Engineer: The target is a cupin type-2 domain-containing protein from Ensifer, and the binder is a nanobody.

Target: MPHDNEAWVTHASTVQFDQPIEGRWQSHDLLEFNGNKVRYRIMQDAEAGWHVHDGSDEFFIVLSGELEIDVREGGSEGIVTRYTLQSGDMIAVHPNTEHRARCRGRVTLLVMDAIGHLG

Starting nanobody: QVKLQQSGGGLVQPGGSLRLSCAASESIDSDYFDGWYRQAPGNQRELVATIFSGDATTYADSVKGRFTISRDNAKNTVYLQMNNLEPGDTAVYYCNLGWGDDDDDDTDYWGQGTQVTVSS

Folding the sequences together gives this model.
């Protein structure tokens, strides 16, 4: 009689995504834990738009390449602070912090954030 | 929904120049990034040039010093100036307007493509 022993762990790998991407940005859902989604992200000469999360943290860890995370207060005329992340560096962007990711060249990273919005 | 309309391709002799244009159907926020790709027959599509917010640029090695990407936000248009064209630049060129949400999905808009032919 089969049972759900697989439901006791979830595992994933990034190696199946180790080819050139067709656009500048791809994300792959890997797994969920503690109400968070873990995504593998590949960026190539790309920049996300400015955005904000009003109810949750967003966590980034760089696996390869160089990622810039820009943060600003006060909208489009606010002062921008840039965090440059290398492989192994990580950053948590706390709620209500306007930010964007940018890279020149190829970057791979994990992104973790809450499933749904936790207001 | 953004629609991208390309123009400016055609047939040119080696050493010549062309300027490609890509006009967006809506106002382009300075937070978008823009780029040009090309695809020759039998090849994968390759990134040629990118212009980021704040006007930083990158170029494929094969076109550095010959191609220049620029943007006119008042006209919702991105340009690719191509100088000193060679037969190896023959391809269909596609503009791309990128907006990624670092939570979720990237959203890319693509132009319809324009043929550039550099005849020997």
């Amino acid at each position: 009689m089969p049972h759900d022993n697989e439901a006791w762990v979830t595992h994933a790998s990034t190696v199946q995504f180790d080819q050139p991407i067709e656009g500048r940005w791809q994300s792959h859902d890997l797994l969920e834990f503690n109400g968070n989604k873990v995504r593998y992200r590949i960026m190539q000469d790309a920049e996300a738009g400015w955005h904000v999360h009003d109810g949750s943290d967003e966590f980034f860890i760089v696996l390869s390449g160089e990622l810039e995370i820009d943060v600003r207060e006060g909208g489009s005329e606010g002062i921008v602070t840039r965090y440059t992340l290398q492989s192994g560096d990580m950053i948590a962007v706390h709620p209500n912090t306007e930010h964007r990711a940018r890279c020149r060249g190829r970057v791979t990273l994990l992104v973790m954030d809450a499933i749904g919005h936790l207001g | 929904q953004v629609k991208l309309q390309q123009s400016g391709g055609g047939l040119v002799q080696p050493g010549g120049s062309l300027r490609l244009s890509c006009a967006a159907s809506e106002s382009i926020d300075s937070d978008y990034f823009d780029g040009w790709y090309r695809q020759a027959p039998g090849n994968q599509r390759e990134l040629v040039a990118t212009i980021f917010s704040g006007d930083a640029t990158t170029y494929a090695d094969s076109v550095k010093g010959r191609f220049t990407i620029s943007r006119d936000n008042a006209k919702n248009t991105v340009y690719l100036q191509m100088n000193n064209l060679e037969p190896g630049d023959t391809a269909v060129y596609y503009c791309n307007l990128g907006w990624g949400d670092d939570d979720d999905d990237d959203t890319d808009y693509w132009g319809q493509g324009t043929q550039v032919t550099v005849s020997s």

How does it sit?

Analyst: The prediction finds no reliable placement for it. Every structure and effect here is computed, not measured. Numbering is sequential along each chain, not by antibody convention.

Engineer: Does the first step, T58N/D106E in the nanobody, do anything to binding?

Analyst: Yes, it is predicted to strengthen it, giving our current lead. A defined pose appears, with N58 in CDR2 hydrogen-bonding to target D45 and resting against target R104, while E106 in CDR3 grazes target W25. The amide plausibly suits those charged neighbours, though neither substitution is tested alone.

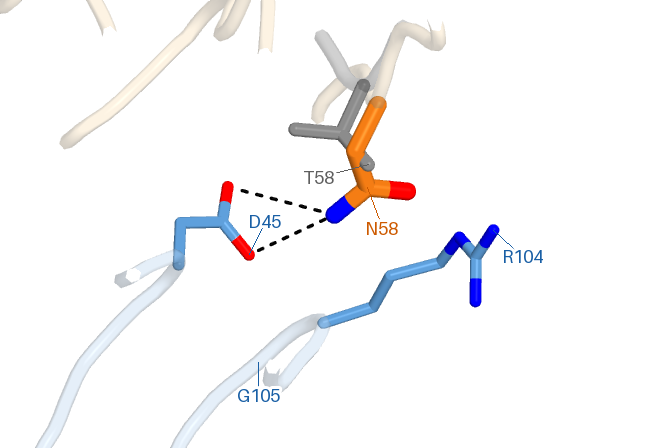
T58N beside target D45, R104 and G105, with the old side chain gray, the new one orange and target residues blue. The close-ups each come from a single predicted structure, whose polar contacts are dashed; the text counts only contacts that most of the models share.

Engineer: How does N58G/D102Y change binding?

Analyst: It erodes predicted binding, and the pose becomes uncertain. Glycine lacks the amide that held target D45, and tyrosine replaces a CDR3 aspartate that hydrogen-bonded to target H51 and H53. Either could matter. The lead stays.

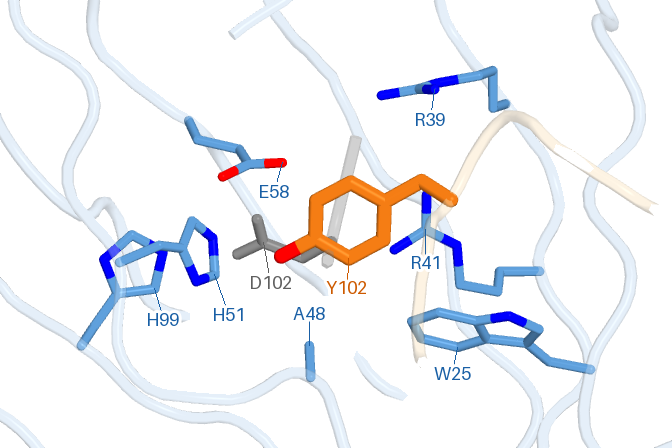
D102Y laid onto the earlier pose, near target R41, H51 and E58.

Engineer: How does S53N/D105S affect the favourability of binding?

Analyst: It goes down in the prediction, again without a dependable pose, so both are dropped. S53 in CDR2 hydrogen-bonded to target E47 and R102, whereas D105 in CDR3 had no lasting contact. Asparagine may fit the serine's spot poorly.

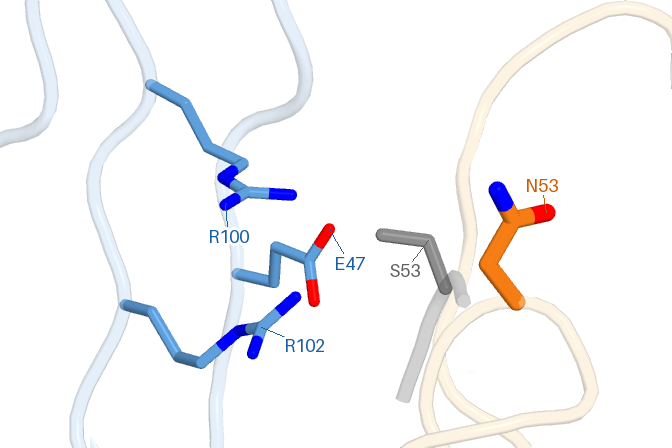
S53N laid onto the earlier pose, near target E47, R100 and R102.

Engineer: Does G54D/A56D leave binding better or worse than the current lead's?

Analyst: Better, as modelled, and both carry forward. These CDR2 positions made little contact before. Now D54 forms a salt bridge with target R102, and D56 with target R104. Pairing with the arginines appears to outweigh D54's proximity to the negative target E47 and the loss of binder S53's backbone bond to R102.

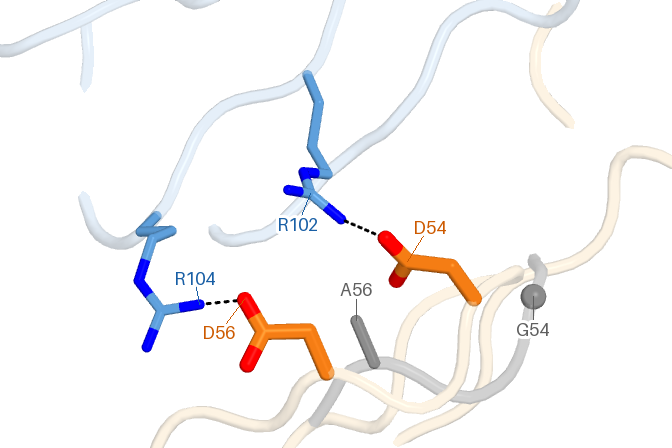
G54D and A56D with target R102 and R104.

Engineer: With D102E/D105G, is binding predicted to drop?

Analyst: No, it is predicted to stay level, so the lead stands. The longer glutamate keeps the hydrogen bond to target H51 but remains near a like charge, target E58. G105 only brushes target W25.

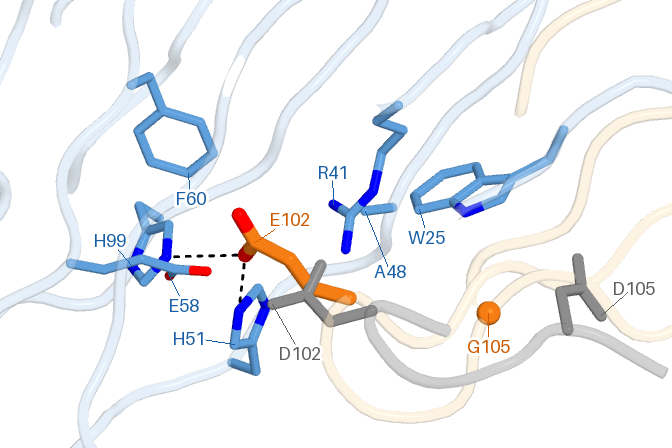
D102E and D105G near target W25, R41, H51 and E58.

Engineer: Does F33I/G98A/G100I do anything to binding?

Analyst: Yes, it is predicted to strengthen it, and becomes the current lead. In CDR3, G100 offered a backbone hydrogen bond to target G49, whereas I100 lies against target W25, A46, E47 and A48. I33 in CDR1 keeps the phenylalanine's contacts with target R24, A46 and E47, and A98 skims R24. Binder E106 gains a hold on R24 as binder D34 and Y37 lose hydrogen bonds to it. Covering nonpolar surface with I100 is a plausible cause, but all three changed together.

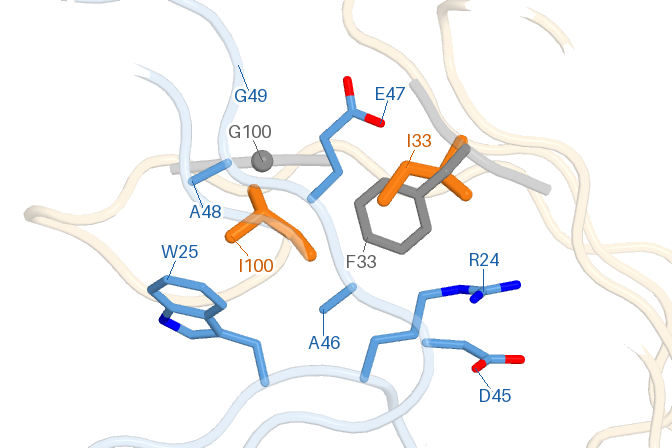
G100I and F33I with target R24, W25, A46, E47 and A48.

Engineer: How does D102I/D103Y change binding?

Analyst: It leaves predicted binding as is, and isn't kept. I102 still touches target H51 but loses the hydrogen bonds to H51 and R41. In CDR3, Y103 trades a bond to target G119 for packing against target L118. Removing acids from near target E58 and D113 may offset the lost bonds.

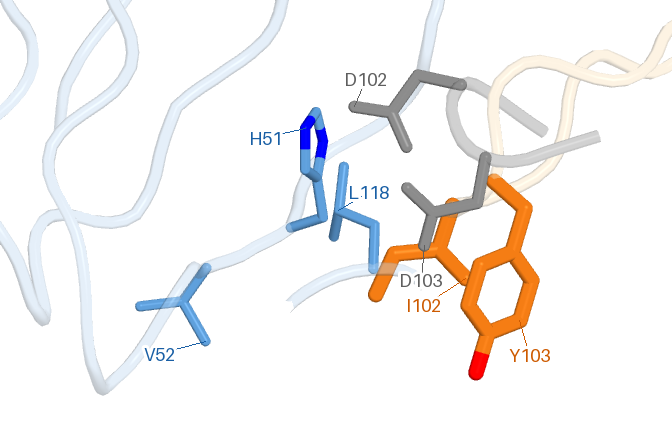
D102I and D103Y near target H51, V52 and L118, with the old binder laid onto the new pose.

Engineer: What does D102G/D103S/D104G do to the favourability of binding?

Analyst: The prediction is essentially unaffected, so the lead stays. G102 and S103 keep only faint contacts, while G104's backbone bonds to target W25, which the aspartate merely grazed. These CDR3 acids seem dispensable as a group.

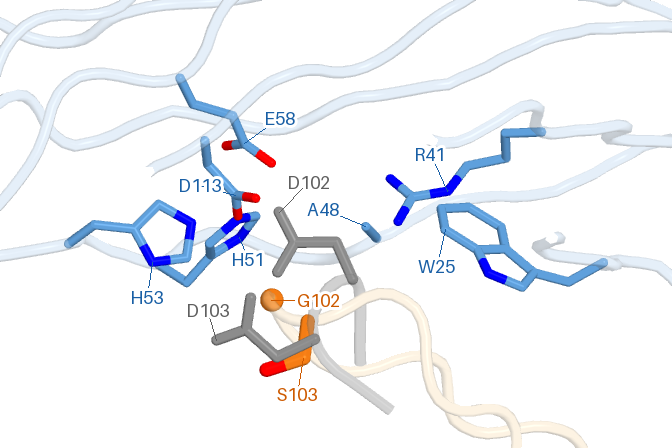
D102G and D103S near target R41, H51, H53 and D113.

Engineer: Is binding better or worse with F52W/D102Y?

Analyst: Far worse, by prediction, and the pair is discarded. In CDR2, W52 meets the same target residues as phenylalanine did: D45, A46, E47, R102 and R104. However, binder T50 and N58 lose contacts with D45, suggesting the larger ring displaces its neighbours. Y102 gains bonds to the backbone of target A48 and A101, but could share the blame, since it also appeared in an earlier setback.

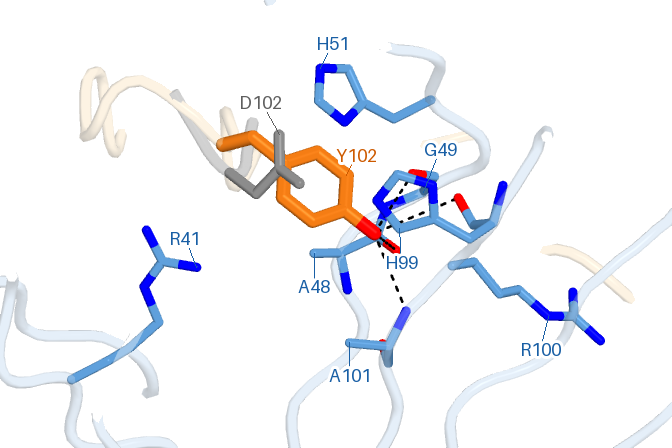
D102Y among target R41, A48, H51, H99 and A101.

Engineer: Assume I33Y/I100F. Is binding predicted to drop?

Analyst: No, it should stay level, leaving the lead unchanged. Y33 keeps the isoleucine's partners. F100 retains target W25 and A48 but lets go of A46 and E47, while binder D34, Y37 and L47 pick up target R24, perhaps compensating.

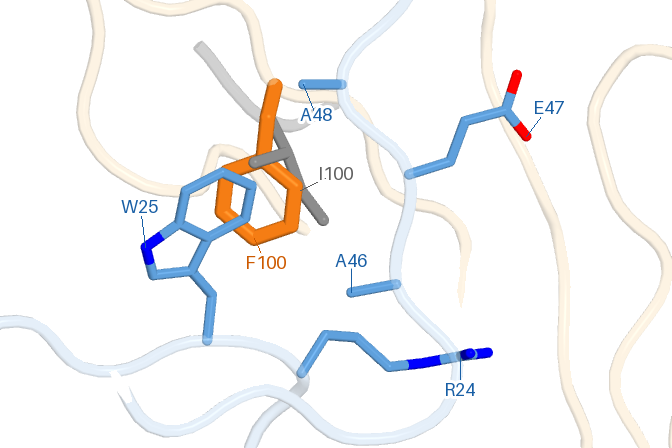
I100F near target W25, A46, E47 and A48.

Engineer: Does D55G/W99I affect binding at all?

Analyst: Yes, it is predicted to strengthen it, making this the current lead. Neither position 55 in CDR2 nor 99 in CDR3 touches the target consistently, before or after, so their contacts don't explain the gain. Framework L47 settles against target R24, and binder D31 nears target E47, which may reflect altered loop shapes.

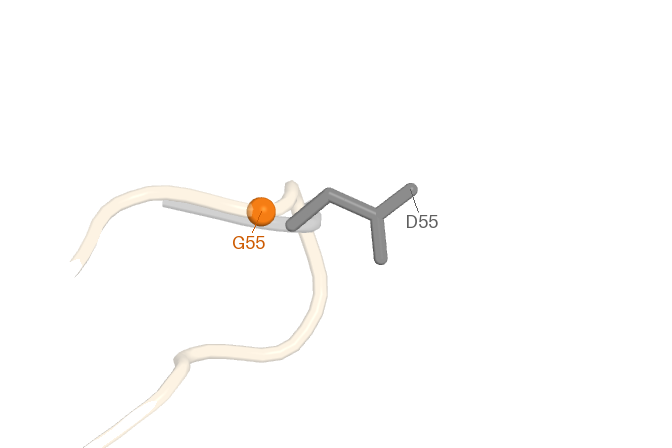
D55G, with no target residue close enough to be drawn.

Engineer: How does I33E/I100M change binding?

Analyst: It erodes computed binding, and the isoleucines stay. E33 gains a salt bridge with target R24 and a bond to the backbone of target E47, but may pay for placing a charge in a packed spot. M100 loses target A46 and E47, though phenylalanine did too without a net cost. Binder E106 also loses its bond to R24's backbone.

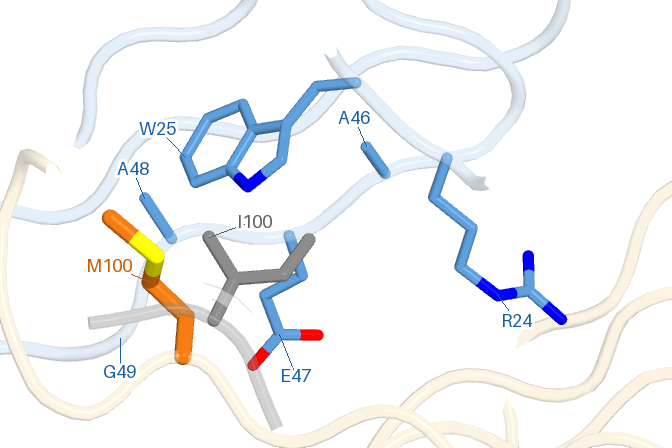
I100M near target W25, A46, E47 and A48.

Engineer: How is the favourability of binding affected by S53H/E106I?

Analyst: It is about unchanged in the model, so neither is adopted. H53 gives up the serine's hydrogen bonds to target E47. I106 still lies against target W25 but loses the bonds to the R24 and W25 backbone. Binder T50 and N96 gain contacts with R24, possibly making up the difference.

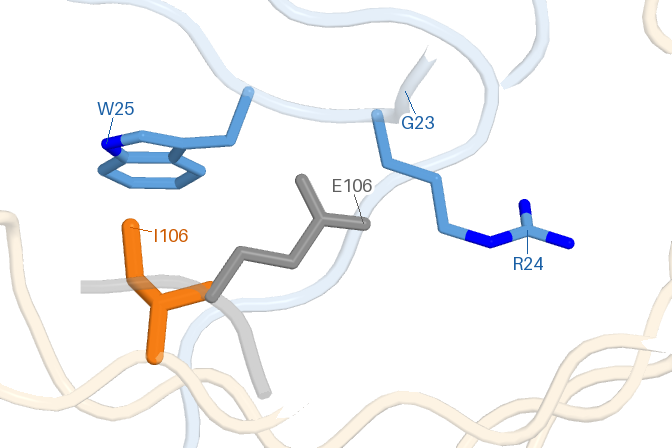
E106I beside target G23, R24 and W25.

Engineer: Better or worse with I33A/D102G/D104G?

Analyst: Neither; predicted binding looks about equal, and the lead holds. A33 and G102 retain only slight contact. In this lead, D104 forms salt bridges with target R39 and R41 and a hydrogen bond to target S27, which G104 exchanges for a backbone bond to target W25. Even those salt bridges appear replaceable.

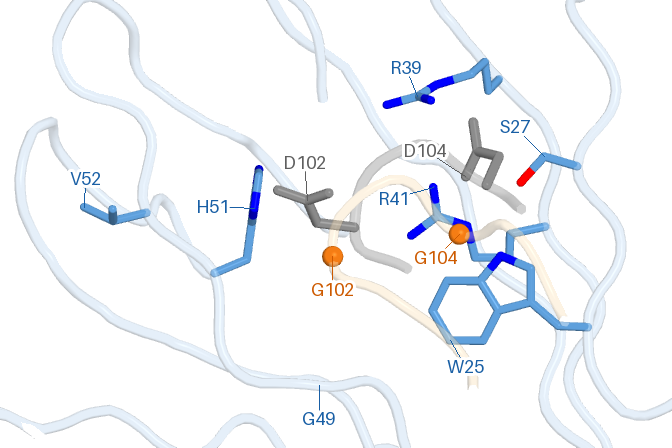
D102G and D104G near target W25, S27, R39, R41 and H51.

Engineer: Suppose F52V/D56S. Is binding predicted to drop?

Analyst: Yes, predicted to drop sharply, with no trustworthy pose, so the lead stays. Valine probably cannot span the target surface that F52 covered, and serine lacks the charge for D56's salt bridges with target R102 and R104.

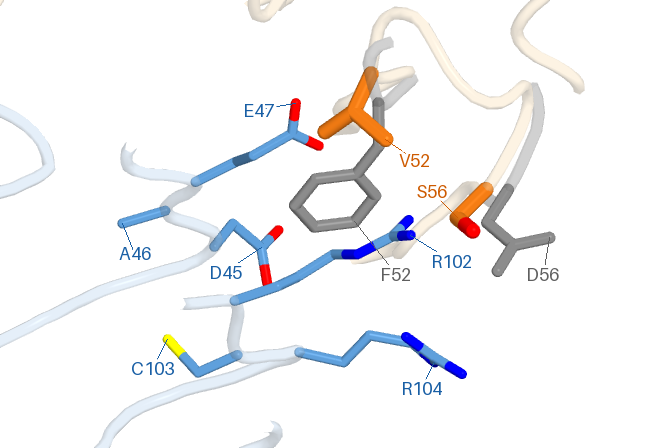
F52V and D56S laid onto the earlier pose, near target D45, A46, E47, R102 and R104.

Engineer: Does D31N/D56Y do anything to binding?

Analyst: Not really; it is predicted to be neutral and isn't kept. N31 in CDR1 removes a like charge from beside target E47, while Y56 replaces the salt bridges with packing against target R104. The effects might cancel. Still, tolerating the loss of D56 here points toward F52V as the larger problem in the previous step.

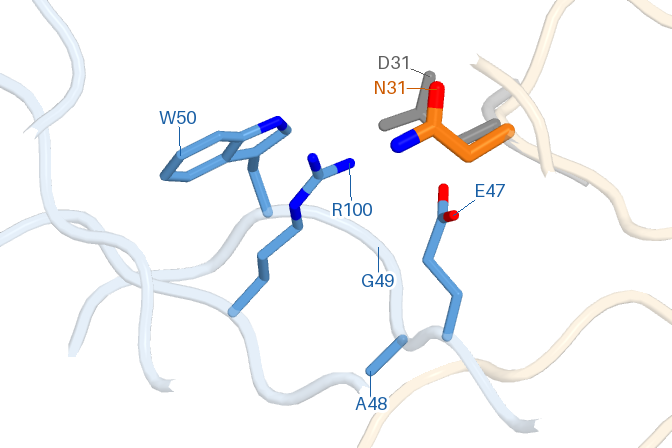
D31N near target E47, A48, G49, W50 and R100.

Engineer: Which design is best overall?

Analyst: The current lead, carrying F33I/G54D/D55G/A56D/T58N/G98A/W99I/G100I/D106E. It has a confidently modelled interface and is predicted to bind far better than the start.

Final nanobody: QVKLQQSGGGLVQPGGSLRLSCAASESIDSDYIDGWYRQAPGNQRELVATIFSDGDTNYADSVKGRFTISRDNAKNTVYLQMNNLEPGDTAVYYCNLAIIDDDDDETDYWGQGTQVTVSS

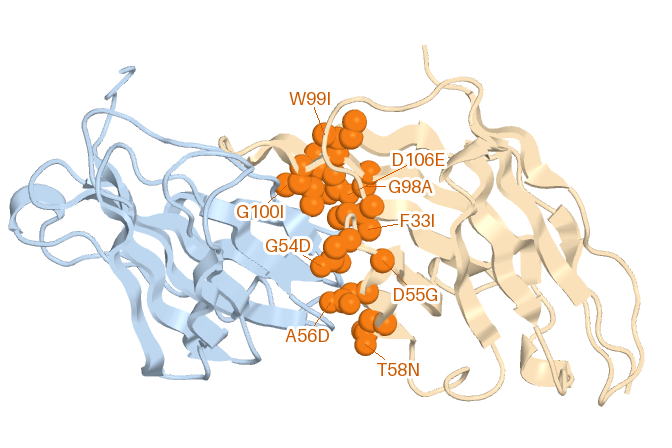
The final complex, with the target pale blue, the binder pale orange and side chains that differ from the start as orange spheres.

Engineer: What does this target want from a binder?

Analyst: The predictions favour a CDR2 fitted to target D45 through E47 and to R102 and R104. Binder F52 sits centrally, with polar T50 and N58 bonding to D45, S53 bonding to E47, and acidic D54 and D56 pairing with the arginines, though tyrosine can pass at 56.

They also favour a hydrophobic side chain at binder 100, against target W25 and A48, and an uncharged one at binder 33, beside target R24. Binder 102 through 106 tolerate many changes despite their polar contacts, and G55 with I99 is favoured for unclear reasons.

Above all, avoid resizing binder F52, since both larger and smaller replacements accompanied steep predicted losses. Be wary too of N58G, S53N, D102Y and I33E/I100M. All of these came in pairs, so the blame on any single substitution remains an inference.